# Mutations in a minibinder against the MGS-like domain of PurH

The target is the MGS-like domain of the bifunctional purine biosynthesis protein PurH from Prochlorococcus marinus subsp. pastoris.

Target sequence: MSPLALVSVSDKKNIIPFCTELVEKFNYKILSSGGTAKHLMEAKIPVIKVADFTNSPEILGGRVKTLHPKIHGGILAKRTDEEHKKDIEAYDLELIELVVVNLYPFKKTVEKGSKWEDAIENIDIGGPSMIRSAAKNHKDVSVLV

Starting binder sequence: MSFTTRLIRIIILARRAGGQFDPETVDRILSYLFSELMTGEVDEDTVRFAERIYERYAEAANQ

Predicted complex (target, then binder):
Amino acid sequence: MSPLALVSVSDKKNIIPFCTELVEKFNYKILSSGGTAKHLMEAKIPVIKVADFTNSPEILGGRVKTLHPKIHGGILAKRTDEEHKKDIEAYDLELIELVVVNLYPFKKTVEKGSKWEDAIENIDIGGPSMIRSAAKNHKDVSVLV
Amino acid sequence: MSFTTRLIRIIILARRAGGQFDPETVDRILSYLFSELMTGEVDEDTVRFAERIYERYAEAANQ
Repeated sequence: MSPLALVSVSDKKNIIPFCTELVEKFNYKILSSGGTAKHLMEAKIPVIKVADFTNSPEILGGRVKTLHPKIHGGILAKRTDEEHKKDIEAYDLELIELVVVNLYPFKKTVEKGSKWEDAIENIDIGGPSMIRSAAKNHKDVSVLV
Repeated sequence: MSFTTRLIRIIILARRAGGQFDPETVDRILSYLFSELMTGEVDEDTVRFAERIYERYAEAANQ
């Protein structure tokens, strides 16, 4: 089984060599969304889009894309726990072994003197939530911030 | 081997070592190395640090 990495980064320049090696040398599948997914695909890296992975579209202008049981279930499922194994099978969870998330640059947006409405829209929810889930399941999931 | 390849191997070895290391410390080390990679400026001290981490985690994973 190919290992699965979820990749969502705001600084996209140097992520390409990292993801290229994950796929080409280590047989990883890459799960990503939004601008990260677009950037990776433009570099010819195979990407599974989060919307296809979850069978759920991005909604509410992109506010909801990774807040989904298949994402957090794939991160939070303890691999050796017998009750979790039942849920993995019952709900067809695909396990995520690596979470690569670089926090959204909210501070830079605010420092540019953005309107209050723009500042609010740049509050990142998905990234911190995935980081917390990965940290909670640190025995089975690696997290890079 | 490149710094990128070494980092990915460290990630894999840390998981194979299976809790022999403090998980918070592992996450901090991996995130540090990753952040250095993302800046595009990985100095010699960081390369040497990654080499020591690789050796330590490889030894633990092979015990």

All structures here are computed rather than measured, and every effect on binding is a judgement of how favorable the predicted interface appears.

## D27W, L30Y and L37Y

Each mutant is compared with the reference, the best design so far, which is initially the starting binder. In its second helix, D27 grazes target H138 and V143, L30 rests on target L144, and L37 on target F18. With all three made aromatic, the mutant ranks far lower and has no reliable pose. The added bulk may crowd the interface, but no single mutation can be blamed.

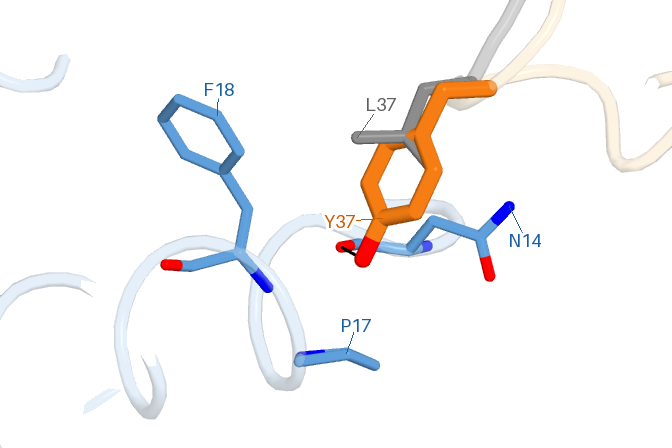
L37Y beside target N14, P17 and F18, with the old side chain in gray, the new one in orange and target residues in blue. These views use one predicted model apiece and draw its polar contacts as dashes; some don't hold up in repeat predictions, and the text doesn't count them.

## L37Q

Glutamine alone replaces binder L37, the leucine lying against target F18. The mutation is predicted to impair binding severely. No dependable placement emerges, probably because a polar amide is a poor substitute for a hydrophobic surface against the phenyl ring.

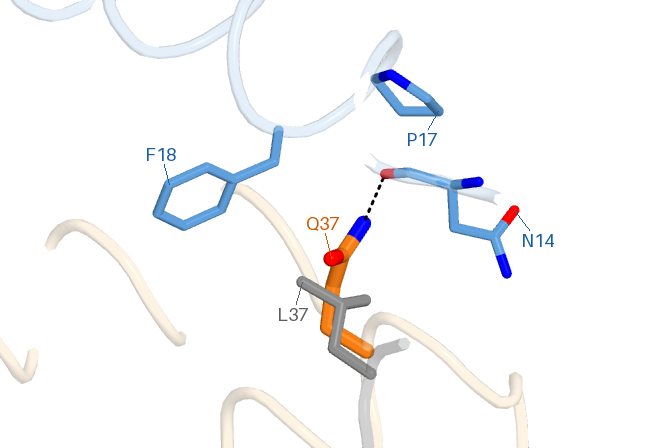
L37Q with target N14, P17 and F18.

## S35R

Binder S35, in the second helix, has no consistent contact with the target. The arginine mutant is expected to be a stronger binder and becomes the reference. R35 hydrogen-bonds to the backbone of target V145, which its longer side chain can presumably reach where serine cannot.

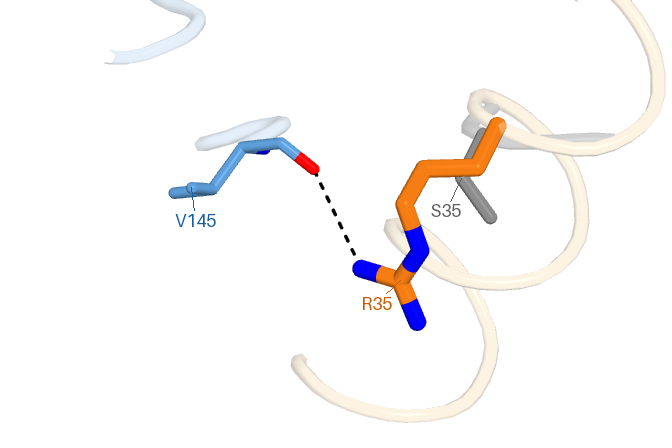
S35R near target V145.

## S2R, I8V, L37F and T39S

Binder S2 hydrogen-bonds to target E21, while I8, in the first helix, nestles among target F18, E21, L22 and F26. Binder L37 meets target F18, and T39 only brushes target N14. The combination ranks much lower, with no credible pose. Shortening the closely packed I8 could leave a gap, although the mutations are not separated.

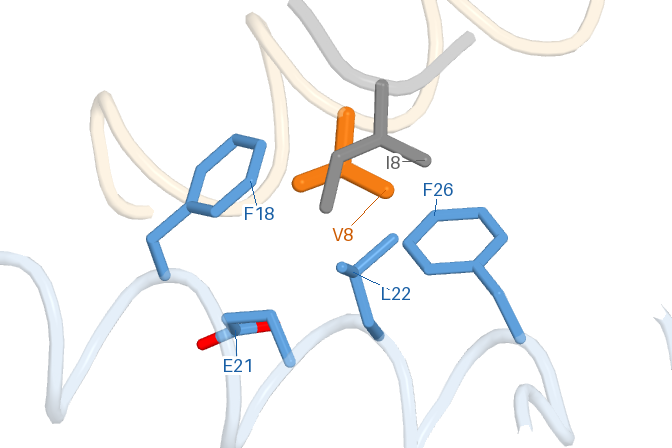
I8V among target F18, E21, L22 and F26.

## R15K, L30Y, S31F and M38Y

In the reference, binder R15 forms a salt bridge with target E97, lies against D140 and hydrogen-bonds to S142. In the second helix, L30 skims target L144, S31 hydrogen-bonds to the target V145 backbone, and M38 contacts target N14 and I15. This mutant is expected to be a far weaker binder and cannot be placed with confidence. Lysine keeps the charge but lacks arginine's hydrogen-bonding geometry, and the new rings may not fit; either could contribute.

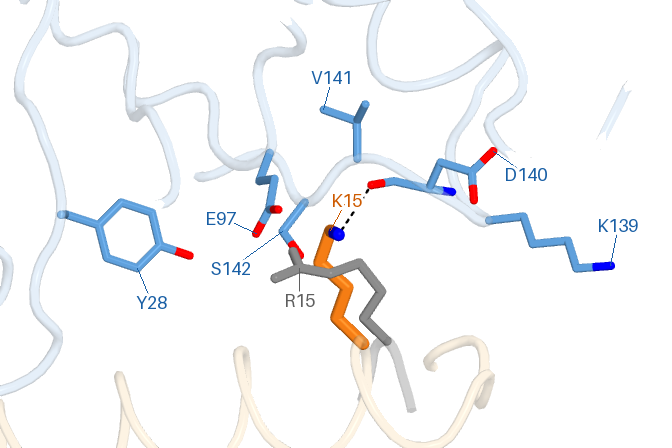
R15K with target residues including E97, D140 and S142.

## R9P

Binder R9 sits in the first helix, against target F26. Proline here is predicted to impair binding greatly, leaving the pose unresolved. Lacking a backbone amide hydrogen, it probably distorts the helix that also presents binder I8 and I12 to the target.

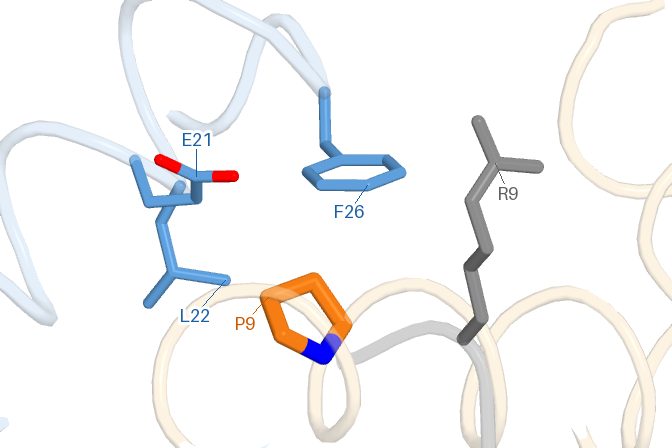
R9P beside target E21, L22 and F26.

## R15M

Methionine replaces binder R15, which engages target E97, D140 and S142. The mutant ranks far below the reference. M15 settles against target L98 and S142, the pose shifts, and binder S2 and T4 lose their contacts with the target helix bearing F18 and E21. Arginine's salt bridge and hydrogen bond therefore seem to hold the binder in register in a way that nonpolar packing cannot.

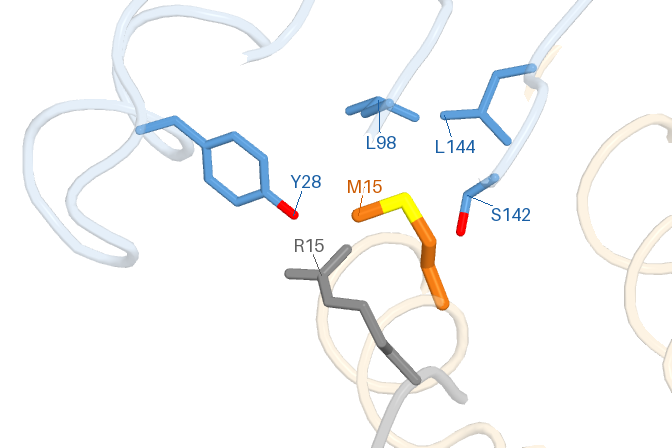
R15M with target Y28, L98, S142 and L144, the old binder superposed on the new pose.

## I8V, I11A, F34L and R35K

Binder I8 lies against target F18, E21, L22 and F26, I11 against target L144, and F34 against target I15, F18, V100 and L144. Binder R35 bonds to the target V145 backbone. A much weaker binder is expected from these mutations, and no convincing pose appears. Shrinking several hydrophobic side chains at once plausibly hollows out the interface, though their separate effects are unknown.

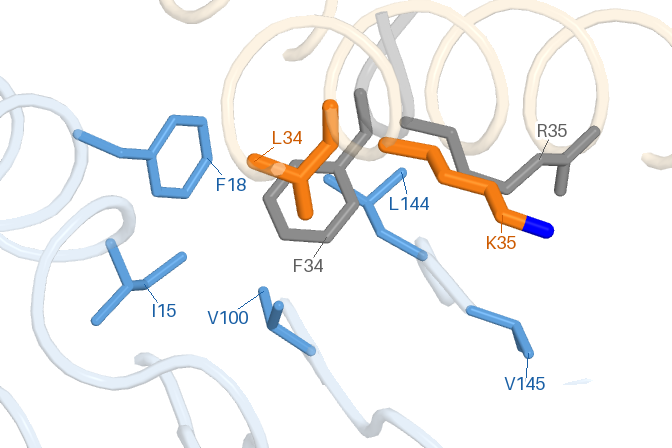
F34L and R35K with target I15, F18, V100, L144 and V145.

## E24L

Binder E24, early in the second helix, makes no lasting target contact. Exchanging it for leucine leaves predicted binding essentially unchanged, and the reference stays. L24 is no more engaged, which likely explains why losing the charge matters so little.

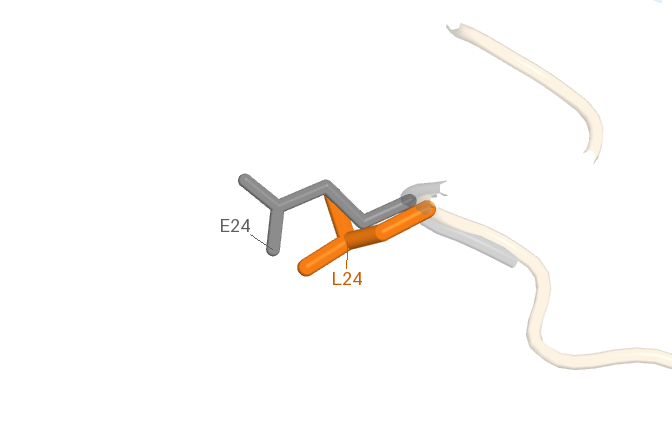
E24L, with no target residue close enough to be drawn.

## R6K, G19D and L37Y

Neither binder R6, in the first helix, nor G19, in the following loop, contacts the target steadily, whereas L37 rests on target F18. Together the mutations are predicted to improve binding, and all are carried forward.

K6 remains unengaged, but D19 forms a salt bridge with target K139. Y37 packs against target N14 and F18 and hydrogen-bonds to their backbone. Binder R15 gains bonds to the target backbone at H138, K139 and V141, while binder T4, S31 and F34 lose contact with target F18, V145 and I15, respectively. D19 and Y37 are the likely contributors, though neither is isolated. Tyrosine is evidently tolerated here, which points to D27W or L30Y as the difficulty in the first mutant.

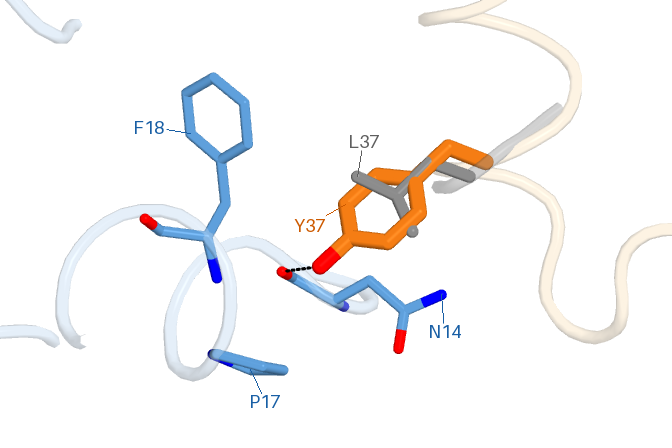
L37Y with target N14, P17 and F18.

## S2K, T4R, R9I and S31I

Binder S2 hydrogen-bonds to target E21, T4 leans on the same glutamate, R9 lies on target F26, and S31 is marginally in contact with target V143 and V145. The mutant falls far lower in rank and yields no trustworthy pose. The cause is unclear, but adding positive charges near target E21 is not enough to sustain this combination.

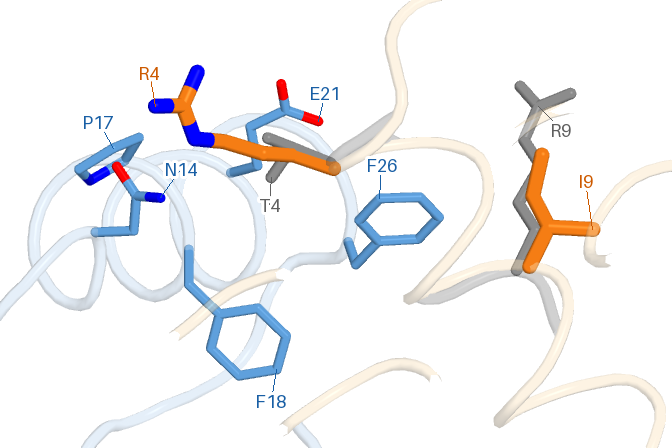
R9I and T4R near target F18, E21 and F26, with the mutant superposed on the reference pose.

## F34W

Binder F34, in the second helix, occupies the hydrophobic patch formed by target F18, V100 and L144. With tryptophan, the design ranks higher and takes over as the reference. W34 keeps those contacts and also reaches target I15, suggesting that the larger ring fills the patch more completely. Binder T4 regains target F18, and binder R15 trades its backbone bonds to target H138, K139 and V141 for a salt bridge and backbone bond with E97.

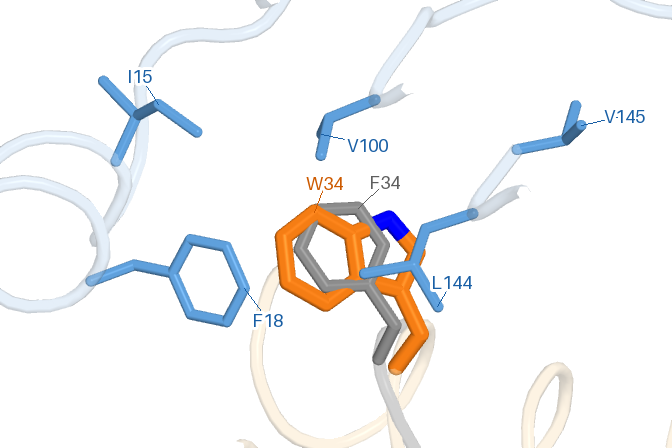
F34W among target I15, F18, V100, L144 and V145.

## T5A, R9F and Y37E

Binder T5 hydrogen-bonds to target E21 and K25 and, like R9, touches target F26. Binder Y37 packs and hydrogen-bonds at target N14 and F18. These mutations are predicted to impair binding heavily, and the pose becomes uncertain. Alanine removes a hydroxyl, and glutamate puts a charge beside target F18, where polar glutamine already fares poorly; both are plausible causes.

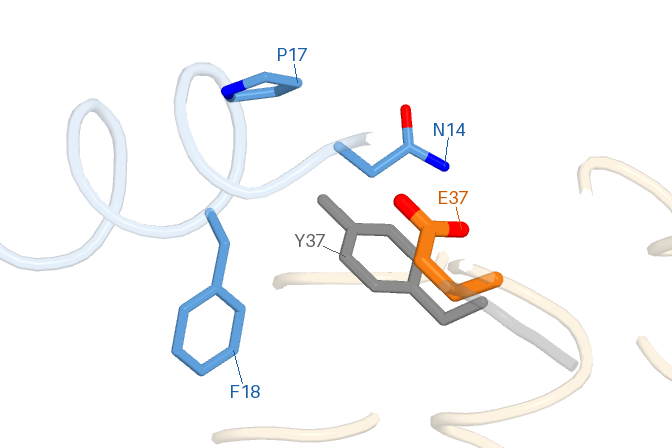
Y37E near target N14, P17 and F18, with the mutant superposed on the reference pose.

## R9K

Lysine replaces binder R9, the arginine lying on target F26. The mutant ranks about level with the reference and is not adopted. K9 keeps the contact, so a long aliphatic stem on an intact helix appears sufficient.

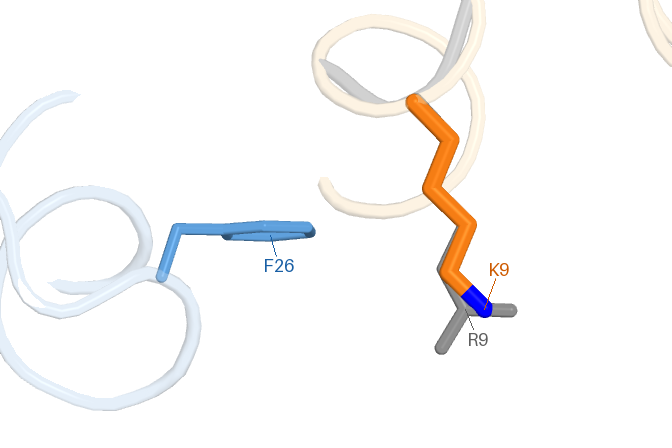
R9K against target F26.

## S2N, L7W and I12P

Binder S2 bonds to target E21, and in the first helix L7 grazes target F18 while I12 presses on target F26. The mutant is expected to be a much weaker binder, with no well-defined pose. By analogy with R9P, a proline disrupting this helix is the main suspect, although the bulky tryptophan may also interfere.

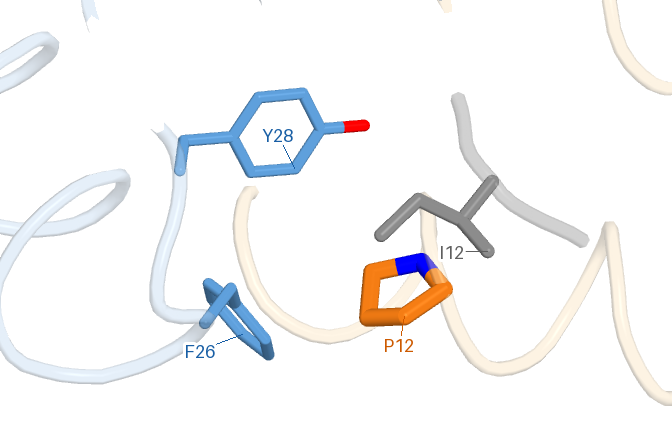
I12P beside target F26 and Y28.

## V26A, R28E and W34F

Binder V26 and R28, in the second helix, have no regular target partners, while W34 covers target I15, F18, V100 and L144. The mutant ranks much lower. A26 and E28 remain unengaged, and F34 no longer reaches target I15. Binder T4 loses target F18 and R15 its backbone bond to target E97, although binder S31 and R35 gain bonds to target V145 and M38 gains packing on target N14. The direction agrees with the benefit of F34W, but the other mutations may add to the loss by altering the binder's own fold.

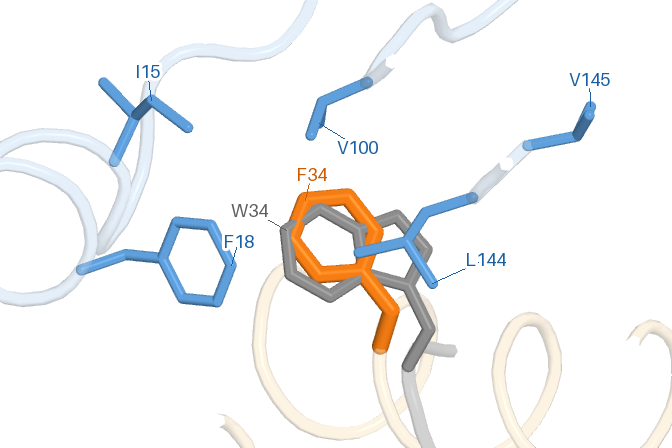
W34F among target I15, F18, V100, L144 and V145.

## T4V, E24L, T39N and D45R

Binder T4 lies against target F18 and E21, and T39 just reaches target K13. Binder E24 and the third-helix residue D45 make no steady target contact. A stronger binder is expected, and this mutant becomes the reference.

V4 keeps threonine's contacts, N39 brushes target N14, and L24 and R45 stay unengaged. Binder M38 gains packing on target N14 and I15 and a backbone hydrogen bond with N14, while binder S2 and T5 give up some bonding to target E21 and K25. Valine may suit the F18 ring better than the more polar threonine, but the gain cannot be assigned to one mutation.

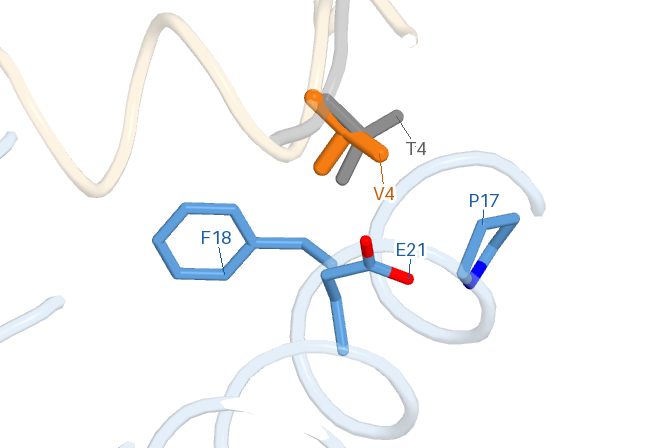
T4V with target P17, F18 and E21.

## I11T, R15Y and L30D

Binder I11 packs against target F18 and L144, R15 engages target E97, D140 and S142, and L30 lightly touches target L144. The combination is predicted to impair binding greatly. T11 keeps target L144 and gains a backbone bond with S142 but loses F18, which binder L7 now contacts. Y15 lies on target K139 and D140 without arginine's polar bonds, and D30 stays at the edge of target L144. Losing R15 fits the R15M result, although added polarity near target L144 may also be costly.

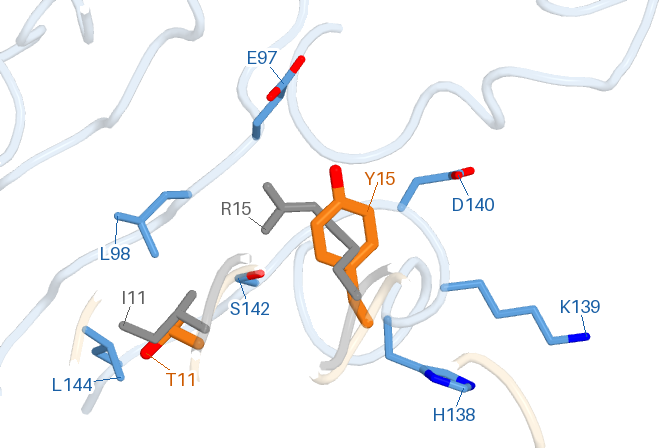
R15Y and I11T with target residues including E97, K139, D140, S142 and L144.

## P23Q, W34T and Y37N

Binder P23 rests on target H138, W34 fills the patch of target I15, F18, V100 and L144, and Y37 engages target N14 and F18. This mutant ranks far lower and lacks a reliable pose. Replacing both rings with small polar side chains probably strips away much of the hydrophobic contact, though P23Q may contribute.

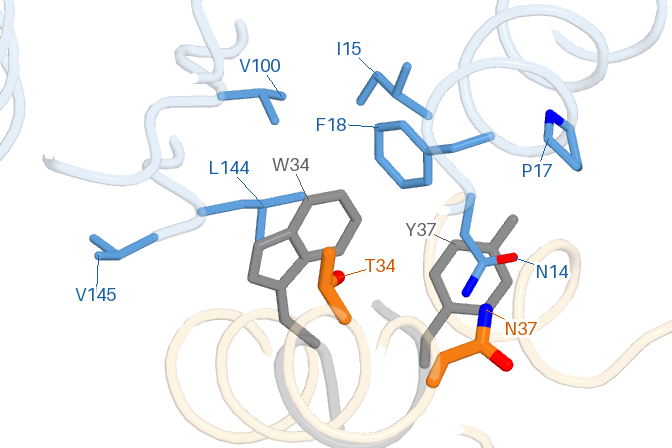
W34T and Y37N with target residues including N14, I15, F18, V100 and L144.

## The final design and what the target favors

The best design carries T4V, R6K, G19D, E24L, F34W, S35R, L37Y, T39N and D45R. It ranks far higher than the starting binder, and its interface is predicted with confidence.

Final binder sequence: MSFVTKLIRIIILARRAGDQFDPLTVDRILSYLWREYMNGEVDERTVRFAERIYERYAEAANQ

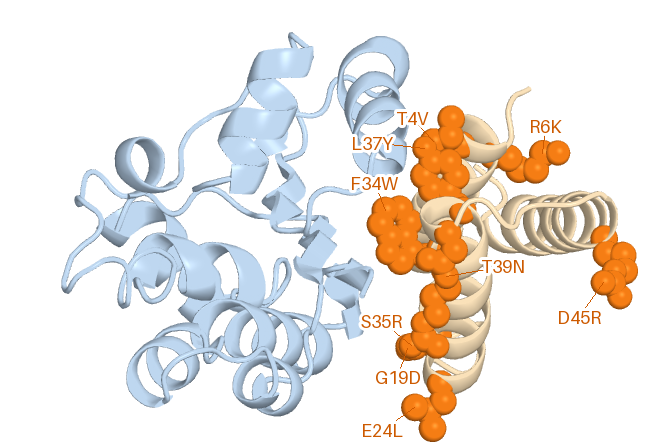
The final complex, with the target in pale blue, the binder in pale orange and side chains that differ from the start as orange spheres.

The predictions favor a hydrophobic center built around target F18. Binder V4, I8, I11 and I12 cover the surface spanning target F18, L22, F26 and L144, with arginine or lysine at binder position 9 lying on F26. From the second helix, tryptophan is preferred to phenylalanine at position 34, against target I15, F18, V100 and L144. Position 37 suits a side chain that packs on target F18, with tyrosine adding backbone hydrogen bonds, and binder M38 covers target N14 and I15.

Around this center, the predictions favor arginine at binder position 15, bonding to target E97 and S142. Binder T5 pairs with target E21, D19 with target K139, and P23 rests on target H138. Arginine is also favored over serine at position 35, although its bond to target V145 is not a steady feature of the final complex.

The predictions argue against proline in the first helix, loss of R15, and glutamine or similar polar replacements at position 37. Smaller side chains at binder positions 8 and 11 and added bulk at 27, 30 and 31 also warrant caution, although these appear only in combination with other mutations.